# Reading mutations in a minibinder against an Aeromonas DUF4365 protein

The surface that this binder covers, on a DUF4365 domain-containing protein from Aeromonas, has three parts. A helical patch displays a tryptophan among polar and charged side chains. A stretch of strand and loop sets a lysine and an arginine between hydrophobic residues. Further strands present proline, isoleucine and leucine, with glutamine, glutamate and lysine around them.

Target sequence: MAMIKRKPEIDMTAKNLQIAFYQAHKDRFELLVANVVIKRWLECDLIGVRRNGQVEEVEIKLSRSDFKADFDKIVPMKAGQPGAQTIQEGHLTLAQAKKHDLLASGLSPINFFWFMAPKGLLSADDIPAHAGLIEVTRTGSLQVTVVAPLLHKHKADDTFRVNCLRQQCWRVWDFVMGRRE

The starting design is a 66-residue minibinder with an N-terminal loop and three helices.

Starting sequence: RLLEIFPSLDDLEWLAAKFYMKAKKNPSEEGKILVEKLAKALISGSREELIEAGKEAEKLFYGVEY

The two are predicted to dock like this:
Amino acid sequence: MAMIKRKPEIDMTAKNLQIAFYQAHKDRFELLVANVVIKRWLECDLIGVRRNGQVEEVEIKLSRSDFKADFDKIVPMKAGQPGAQTIQEGHLTLAQAKKHDLLASGLSPINFFWFMAPKGLLSADDIPAHAGLIEVTRTGSLQVTVVAPLLHKHKADDTFRVNCLRQQCWRVWDFVMGRRE
Amino acid sequence: RLLEIFPSLDDLEWLAAKFYMKAKKNPSEEGKILVEKLAKALISGSREELIEAGKEAEKLFYGVEY
């Protein structure tokens, strides 16, 4: 039994990357929630709320095409909201903005934004100035390759926290009822 | 269940806009019907229409039953 100390490799799935982040960083956050819808924002792979109220978003990318598509994501907004552009579709007037434009200008609910990917999928040169990069090794260890900058100073309120928690409560009962994979 | 988290009229309108954008990417007949229902609700601003369209969207996209 001379060579039994190697850690097993993990499958590079969204769930396993979420677990790897939780195991490495759960103690950094008051709340760490997965697959959560954020008001006036988007559905996020991971949201961490620090004890001081700062919000971190971690977006998992498992392919380069998925990574590139993230920059086309659109956030629905109200007319006149900072950063919004008006679009007319027939009789319907919509206000919207690109996700990464809002992040870069500090007009998002997110204080720190991270891409998280299997090591080797992305490089520091791929990462815009407003984002960080966390790489996951074949055995599930995390490496910070690009440090995420602080995007703005606004902090989450109690409504933000409660909305995250209620969604997690529903997910727990989905697992109990056998409705989640 | 998102409709329970975000119950204000402003929240319902935001949610409807979110679902509208998602439904436009869905090529199915259910997706096309939902696009029209969400657009109608957004134009009217009716709480009842926003709730009904939102429930149909949650059912289609997340399998939620009300």
């Amino acid at each position: 039994m001379a060579m039994i100390k190697r850690k097993p490799e993990i499958d590079m799935t969204a769930k396993n990357l979420q677990i790897a982040f939780y195991q490495a960083h759960k103690d950094r956050f008051e709340l760490l929630v997965a697959n959560v819808v954020i008001k006036r924002w988007l559905e996020c792979d991971l949201i961490g709320v620090r004890r001081n109220g700062q919000v971190e978003e971690v977006e998992i990318k498992l392919s380069r095409s998925d990574f590139k598509a993230d920059f086309d994501k659109i956030v629905p907004m109200k007319a006149g909201q900072p950063g919004a552009q008006t679009i007319q579709e027939g009789h319907l007037t919509l206000a919207q903005a690109k996700k990464h434009d809002l992040l870069a200008s500090g007009l998002s609910p997110i204080n720190f934004f991270w891409f998280m990917a299997p090591k080797g999928l992305l490089s520091a040169d791929d990462i815009p100035a407003h984002a960080g990069l966390i790489e996951v090794t074949r055995t599930g260890s995390l490496q910070v390759t690009v440090v995420a900058p602080l995007l703005h100073k606004h902090k989450a309120d109690d409504t933000f926290r409660v909305n995250c928690l209620r969604q997690q409560c529903w997910r727990v009962w989905d697992f109990v009822m056998g409705r989640r994979e | 269940r998102l409709l329970e988290i975000f119950p204000s009229l402003d929240d319902l309108e935001w949610l409807a806009a979110k679902f509208y954008m998602k439904a436009k990417k869905n090529p199915s007949e259910e997706g096309k019907i939902l696009v029209e229902k969400l657009a109608k609700a957004l134009i009217s601003g009716s709480r009842e229409e926003l709730i009904e369209a939102g429930k149909e969207a949650e059912k289609l996209f997340y399998g939620v039953e009300y």

All structures and changes in binding described here are computed predictions, and none has been measured. Each candidate is made from the best design so far and compared with it, beginning with the starting design. Mutations always refer to the binder.

## D10L

D10L is predicted to weaken binding greatly. In helix 1, binder D10 forms a salt bridge with target K78 and a backbone hydrogen bond with target R40. The mutant cannot be placed reliably, so its contacts are unknown. Leucine has no charge to offer these basic neighbours, which may explain the loss.

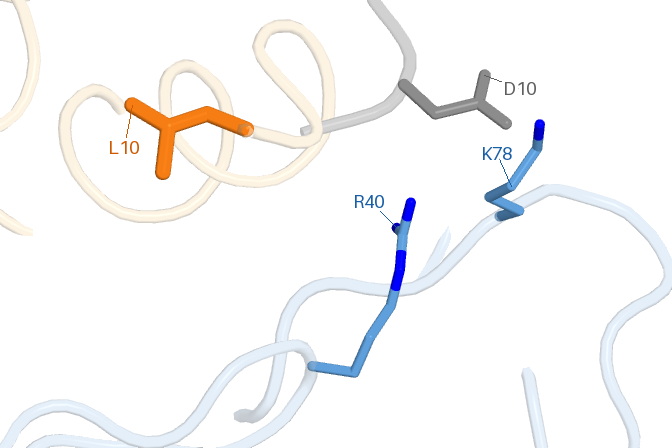
D10L overlaid on the earlier pose near target R40 and K78, with the old side chain gray, the new one orange and target residues blue. In every panel, a dashed line is a polar contact in that particular model; the discussion ignores those that don't recur across predictions.

## A17I/M21F/I43F

Together, A17I/M21F/I43F are expected to hurt. In helix 1, binder A17 grazes target P76, and binder M21 rests against target I74, P76 and Q96. In helix 2, binder I43 meets target H91 and L92. Every replacement adds bulk, so crowding is plausible, but there is no dependable model of the complex and no single mutation can be blamed.

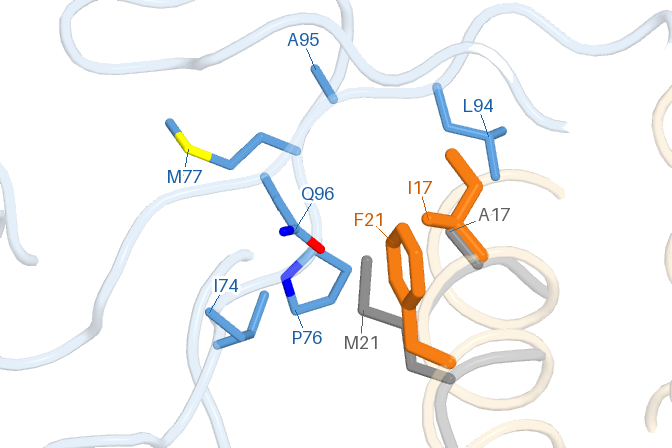
M21F and A17I near target I74, P76, L94 and Q96.

## R1L/E4D/D11E

The R1L/E4D/D11E candidate is expected to be a much weaker binder. R1 and E4 of the binder's loop both lie against target W170, with E4 also making a backbone hydrogen bond to target R166. Binder D11, in helix 1, pairs with target K39.

Replacing R1 removes a positive charge near target R179, which sounds attractive, but any benefit is outweighed in this combination. How the new side chains sit is unresolved.

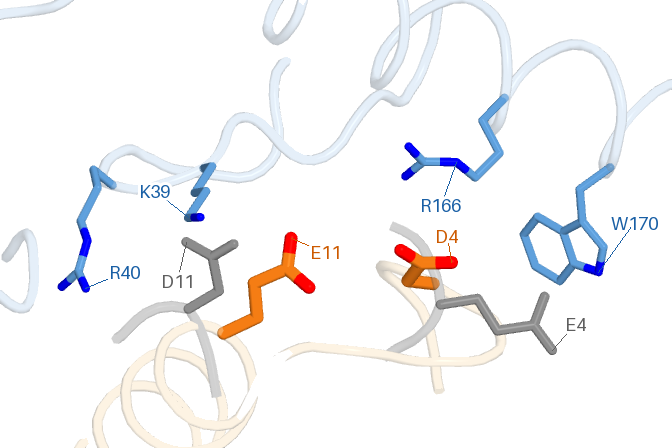
D11E and E4D with target K39, R40, R166 and W170.

## D10S/Y20N/Y62R

D10S/Y20N/Y62R is predicted to diminish binding sharply. Serine removes the charge that binder D10 presents to target K78. Asparagine lacks the ring with which binder Y20, in helix 1, covers target L92 and L94 and reaches a hydrogen bond with target E89. In helix 3, binder Y62 hydrogen-bonds to target E43. Arginine could in principle pair with that glutamate, but no trustworthy arrangement emerges to show it.

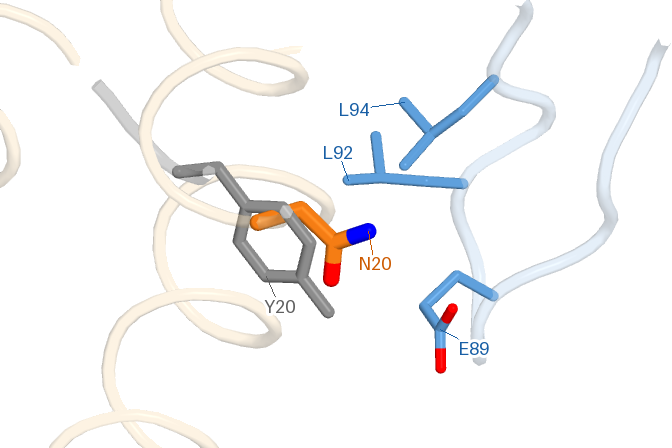
Y20N beside target E89, L92 and L94.

## Y20F/M21F/V64Q

With Y20F/M21F/V64Q, predicted binding is about the same, and the mutations are not kept. Binder F20 loses the hydrogen bond to target E89 but still touches target E89, L92 and L94. Binder F21 keeps methionine's partners and adds target I87 and L94. Binder position 64, in a loop, has no lasting contact in either form.

Elsewhere, binder E4 gains a salt bridge with target R166, while binder F6, W14 and K18 lose some packing. The ring at position 20 may matter more than its hydroxyl, although gains and losses could be cancelling.

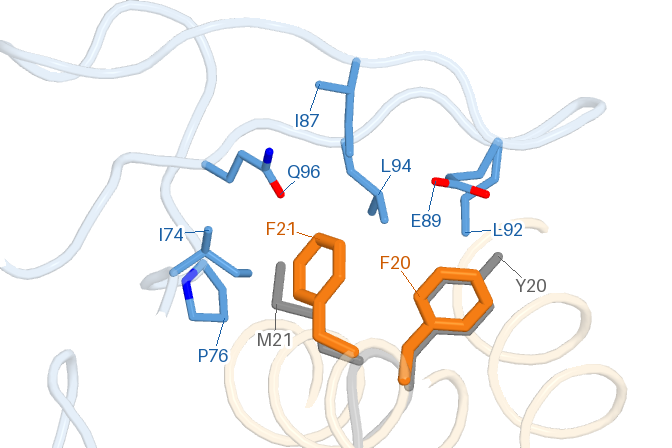
M21F and Y20F among target I74, P76, I87, E89, L92, L94 and Q96.

## L2A/E4M/K24H

L2A/E4M/K24H is expected to hurt badly. Alanine shortens binder L2, a loop residue that leans on target V37, and methionine replaces the acidic binder E4 near target R166 and W170. In helix 1, binder K24 forms a salt bridge with target E89, which a shorter, mostly neutral histidine would struggle to keep. The candidate's placement is uncertain, and any of these changes could contribute.

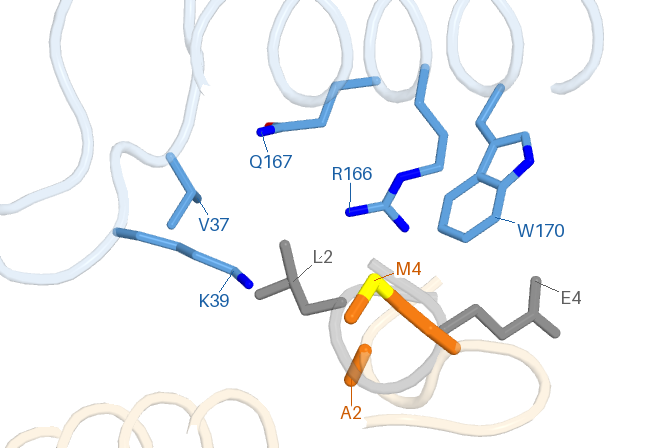
L2A and E4M with target V37, K39, R166, Q167 and W170.

## L2V/A17V/Y20E

The combination L2V/A17V/Y20E is predicted to weaken binding severely. Valine shortens the binder's reach toward target V37 at position 2 and adds bulk beside target P76 at position 17. Glutamate at binder position 20 would trade a ring lying on target L92 and L94 for a negative charge near target E89. That looks like a poor match, though it is neither isolated nor seen in a reliable structure.

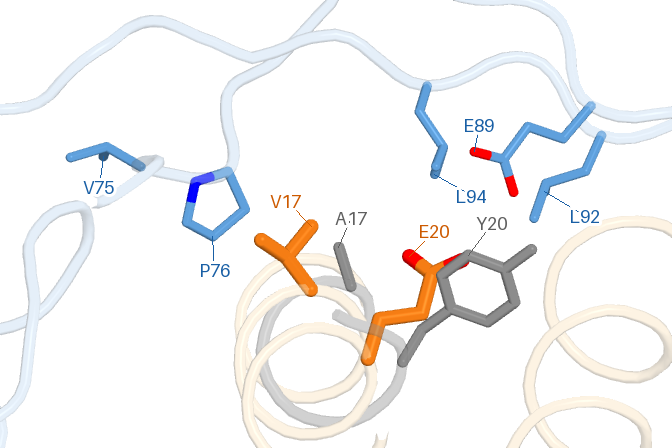
Y20E and A17V overlaid on the earlier pose near target P76, E89, L92 and L94.

## L2G

On its own, L2G is predicted to diminish binding. Glycine removes the side chain that touches target V37 and makes the binder's loop more flexible. No clear binding geometry results, so either lost hydrophobic contact or a looser loop could be responsible.

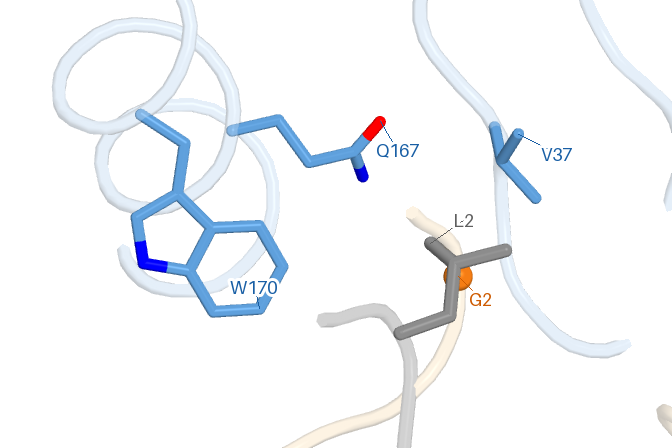
L2G near target V37, Q167 and W170.

## D11E

D11E alone is expected to make a far weaker binder. Binder D11 both lies against target K39 and pairs with its charge. Glutamate keeps that charge and adds just one methylene group, yet the complex can no longer be modelled with confidence. This suggests that length matters here, and that a conservative substitution need not be a harmless one.

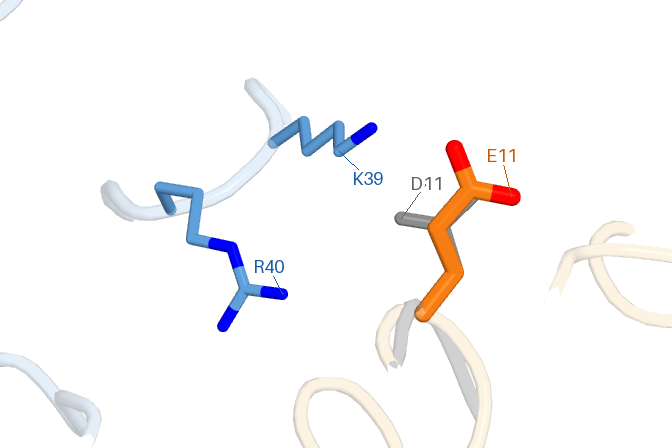
D11E overlaid on the earlier pose beside target K39 and R40.

## R1E/I5V/Y62Q

R1E/I5V/Y62Q is predicted to weaken binding by a large margin. Binder I5 nestles among target N163, R166, Q167 and W170, and valine would fill less of that space. Reversing the charge of binder R1 might suit target R179, but would bring an acid near target D174. Glutamine at binder position 62 may fall short of target E43. Without a settled structure, these remain possibilities.

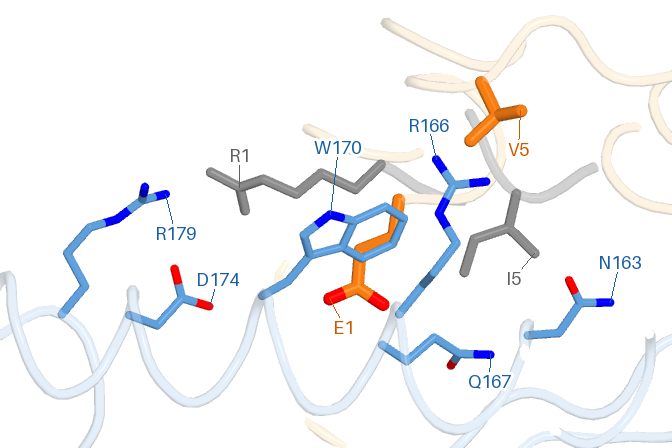
I5V and R1E overlaid on the earlier pose with target N163, R166, Q167, W170, D174 and R179.

## D11H

The mutation D11H is expected to hurt. Histidine gives up the negative charge that pairs with target K39 and introduces a bulky ring, whose contacts cannot be determined. The predicted loss is smaller than with glutamate, which argues against charge being the only requirement here.

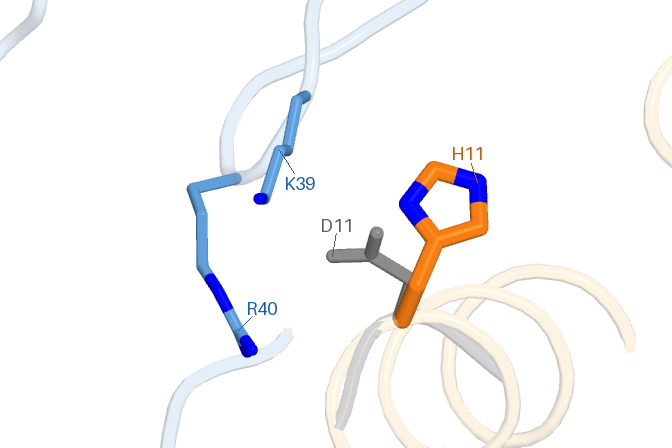
D11H overlaid on the earlier pose next to target K39 and R40.

## M21F

By itself, M21F leaves predicted binding essentially unchanged and is not carried forward. Phenylalanine retains methionine's contacts with target I74, P76 and Q96 and extends to target I87 and L94. Binder R1 also no longer sits close to target R179. The site appears to have room for a ring, but touching more residues does not automatically improve the prediction.

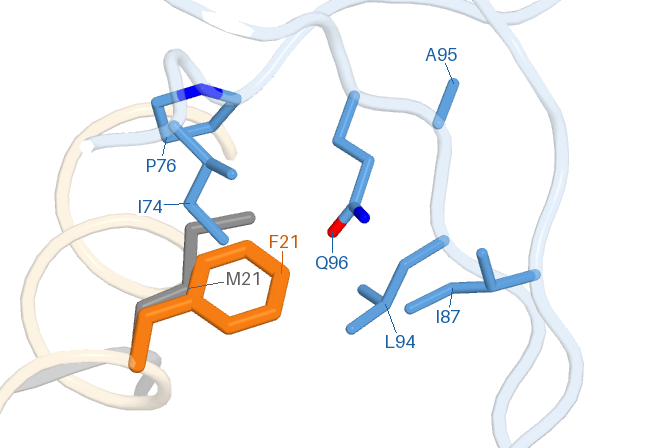
M21F among target I74, P76, I87, L94 and Q96.

## L2Q/E4I/F6A

L2Q/E4I/F6A is predicted to diminish binding. Binder Q2 still meets target V37, and binder I4 stays on target W170 but loses the backbone hydrogen bond to target R166. Binder F6 lies against target K39 and N163, whereas alanine makes no persistent contact.

The changes spread: binder I5 loses target N163, and binder W14 loses target V37 and I38, although binder K18 gains target P76. The loop may therefore help to seat the start of helix 1.

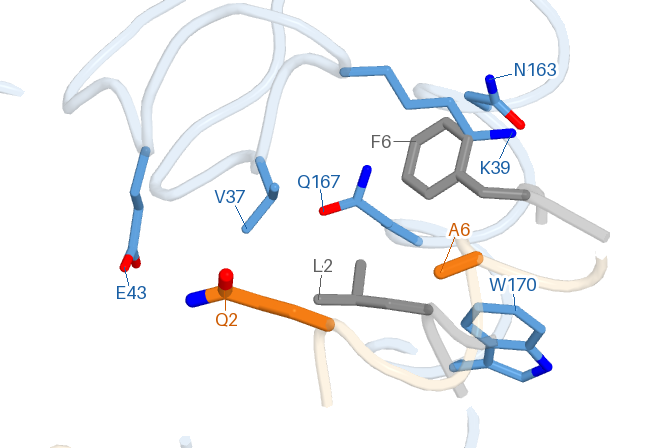
L2Q and F6A near target V37, K39, N163 and W170.

## M21Y

M21Y is predicted to strengthen binding and becomes the best design so far. Tyrosine keeps methionine's packing against target I74, P76 and Q96, adds target L94, and forms a hydrogen bond with target Q96. Binder K18 meanwhile loses its packing against target V37.

Phenylalanine supplies a similar ring without a predicted gain, so the hydroxyl is the likely difference. Tyrosine suits a hydrophobic patch with a polar partner at its edge. The following candidates carry Y21.

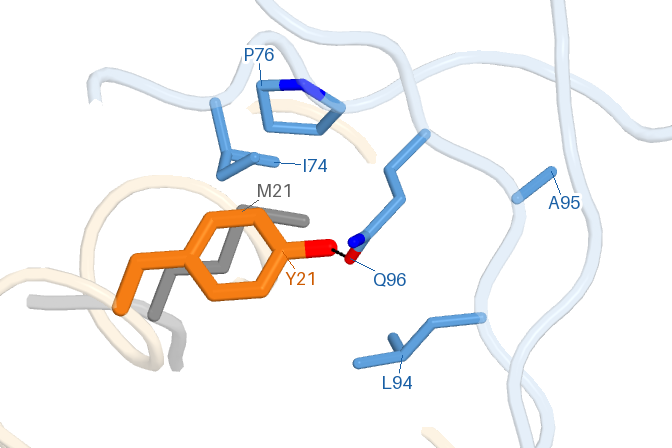
M21Y with target I74, P76, L94, A95 and Q96.

## A17T

Adding A17T is expected to give a weaker binder. In the best design so far, binder A17 sits against target P76. With threonine, the binder adopts a different pose, in which T17 touches target V37 and K39 and hydrogen-bonds to the backbone of target R40. A branched side chain may not fit the original arrangement, which would agree with the candidates containing A17I and A17V.

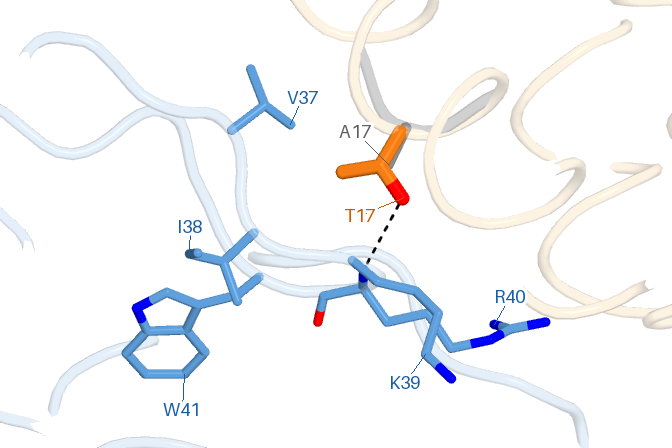
A17T near target V37, K39 and R40, with the old binder laid onto the new pose.

## A39E

A39E is predicted to weaken binding. Binder A39, in helix 2, only brushes target L92, while glutamate packs against it. Elsewhere, binder R1 gains a salt bridge with target D174, and binder W14 loses contact with target W41. Placing a charge beside leucine may carry a cost, but these mixed changes do not clearly explain the result.

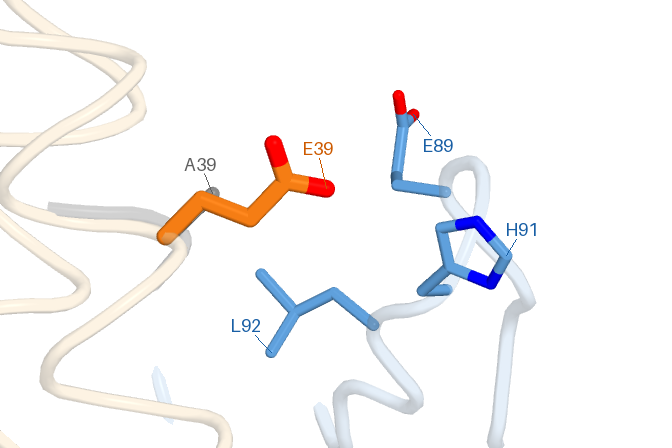
A39E beside target E89, H91 and L92.

## D11S

D11S is expected neither to help nor to hurt, so aspartate stays. In the best design so far, binder D11 forms salt bridges with target K39 and R40, whereas serine hydrogen-bonds to target K39. Binder D10 picks up a salt bridge with target R40, perhaps compensating, and binder W14 loses target W41.

Compared with glutamate and histidine, serine suggests that a short polar side chain matters more than charge, although those two were tried without Y21.

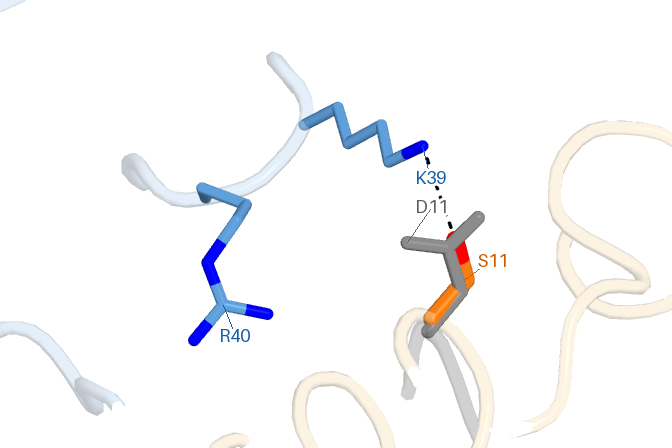
D11S with target K39 and R40.

## K18L/A39E/V64I

K18L/A39E/V64I is predicted to boost binding, and all three mutations are kept. Binder K18, in helix 1, only skims target V37, E43 and P76, while leucine settles against target L42 and P76. Binder E39 again packs against target L92, and binder I64, like valine, has no stable contact. Binder R1 gains the salt bridge with target D174, and binder D10 loses its backbone hydrogen bond to target R40.

Since A39E alone is expected to hurt, the hydrophobic fit of L18 is a tempting explanation. However, neither K18L nor V64I is tested alone, so the credit belongs to the combination.

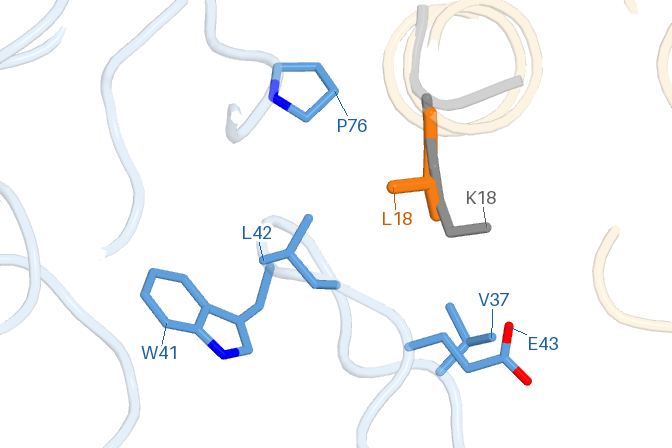
K18L among target V37, W41, L42, E43 and P76.

## K18L/M21Y/A39E/V64I in the whole complex

The best design overall carries K18L/M21Y/A39E/V64I. It is expected to be a much stronger binder than the starting design, and its interface is modelled with confidence.

Final sequence: RLLEIFPSLDDLEWLAALFYYKAKKNPSEEGKILVEKLEKALISGSREELIEAGKEAEKLFYGIEY

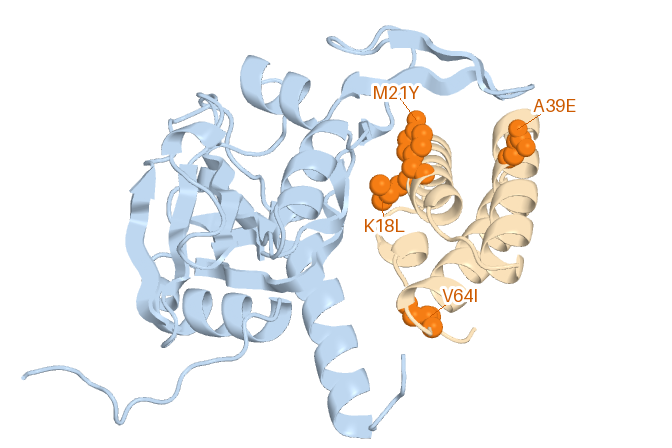
The whole final complex, with the target pale blue, the binder pale orange and side chains that differ from the start as orange spheres.

## What this target wants from a binder

The predictions favor an interface carried by helix 1. Binder W14 lies along the target from V37 to W41, touches target P76 and hydrogen-bonds to the backbone of target W41, though its importance is inferred from contacts alone. Around target P76, the favored binder has a small alanine at 17, a tyrosine at 21 that reaches target Q96 and, as part of a combination, a leucine at 18. An aromatic ring at binder position 20 covers target L92 and L94, with binder L42 and I43 also resting on target L92.

Around this packing, the favored design matches charges: binder D10 with target K78, binder D11 with target K39 and R40, binder K22 with target E43, and binder K24 with target E89. Serine is also tolerated at binder position 11. In the loop, the predictions favor keeping binder L2, I5 and F6 as full-sized hydrophobic residues against target V37, K39 and the helical patch.

The predictions argue against leucine at binder position 10, longer side chains at 11, branched ones at 17, a trimmed N-terminal loop, and glutamate at 39 on its own. Losing the ring at 20 also looks unfavorable, although that evidence comes only from combined mutations.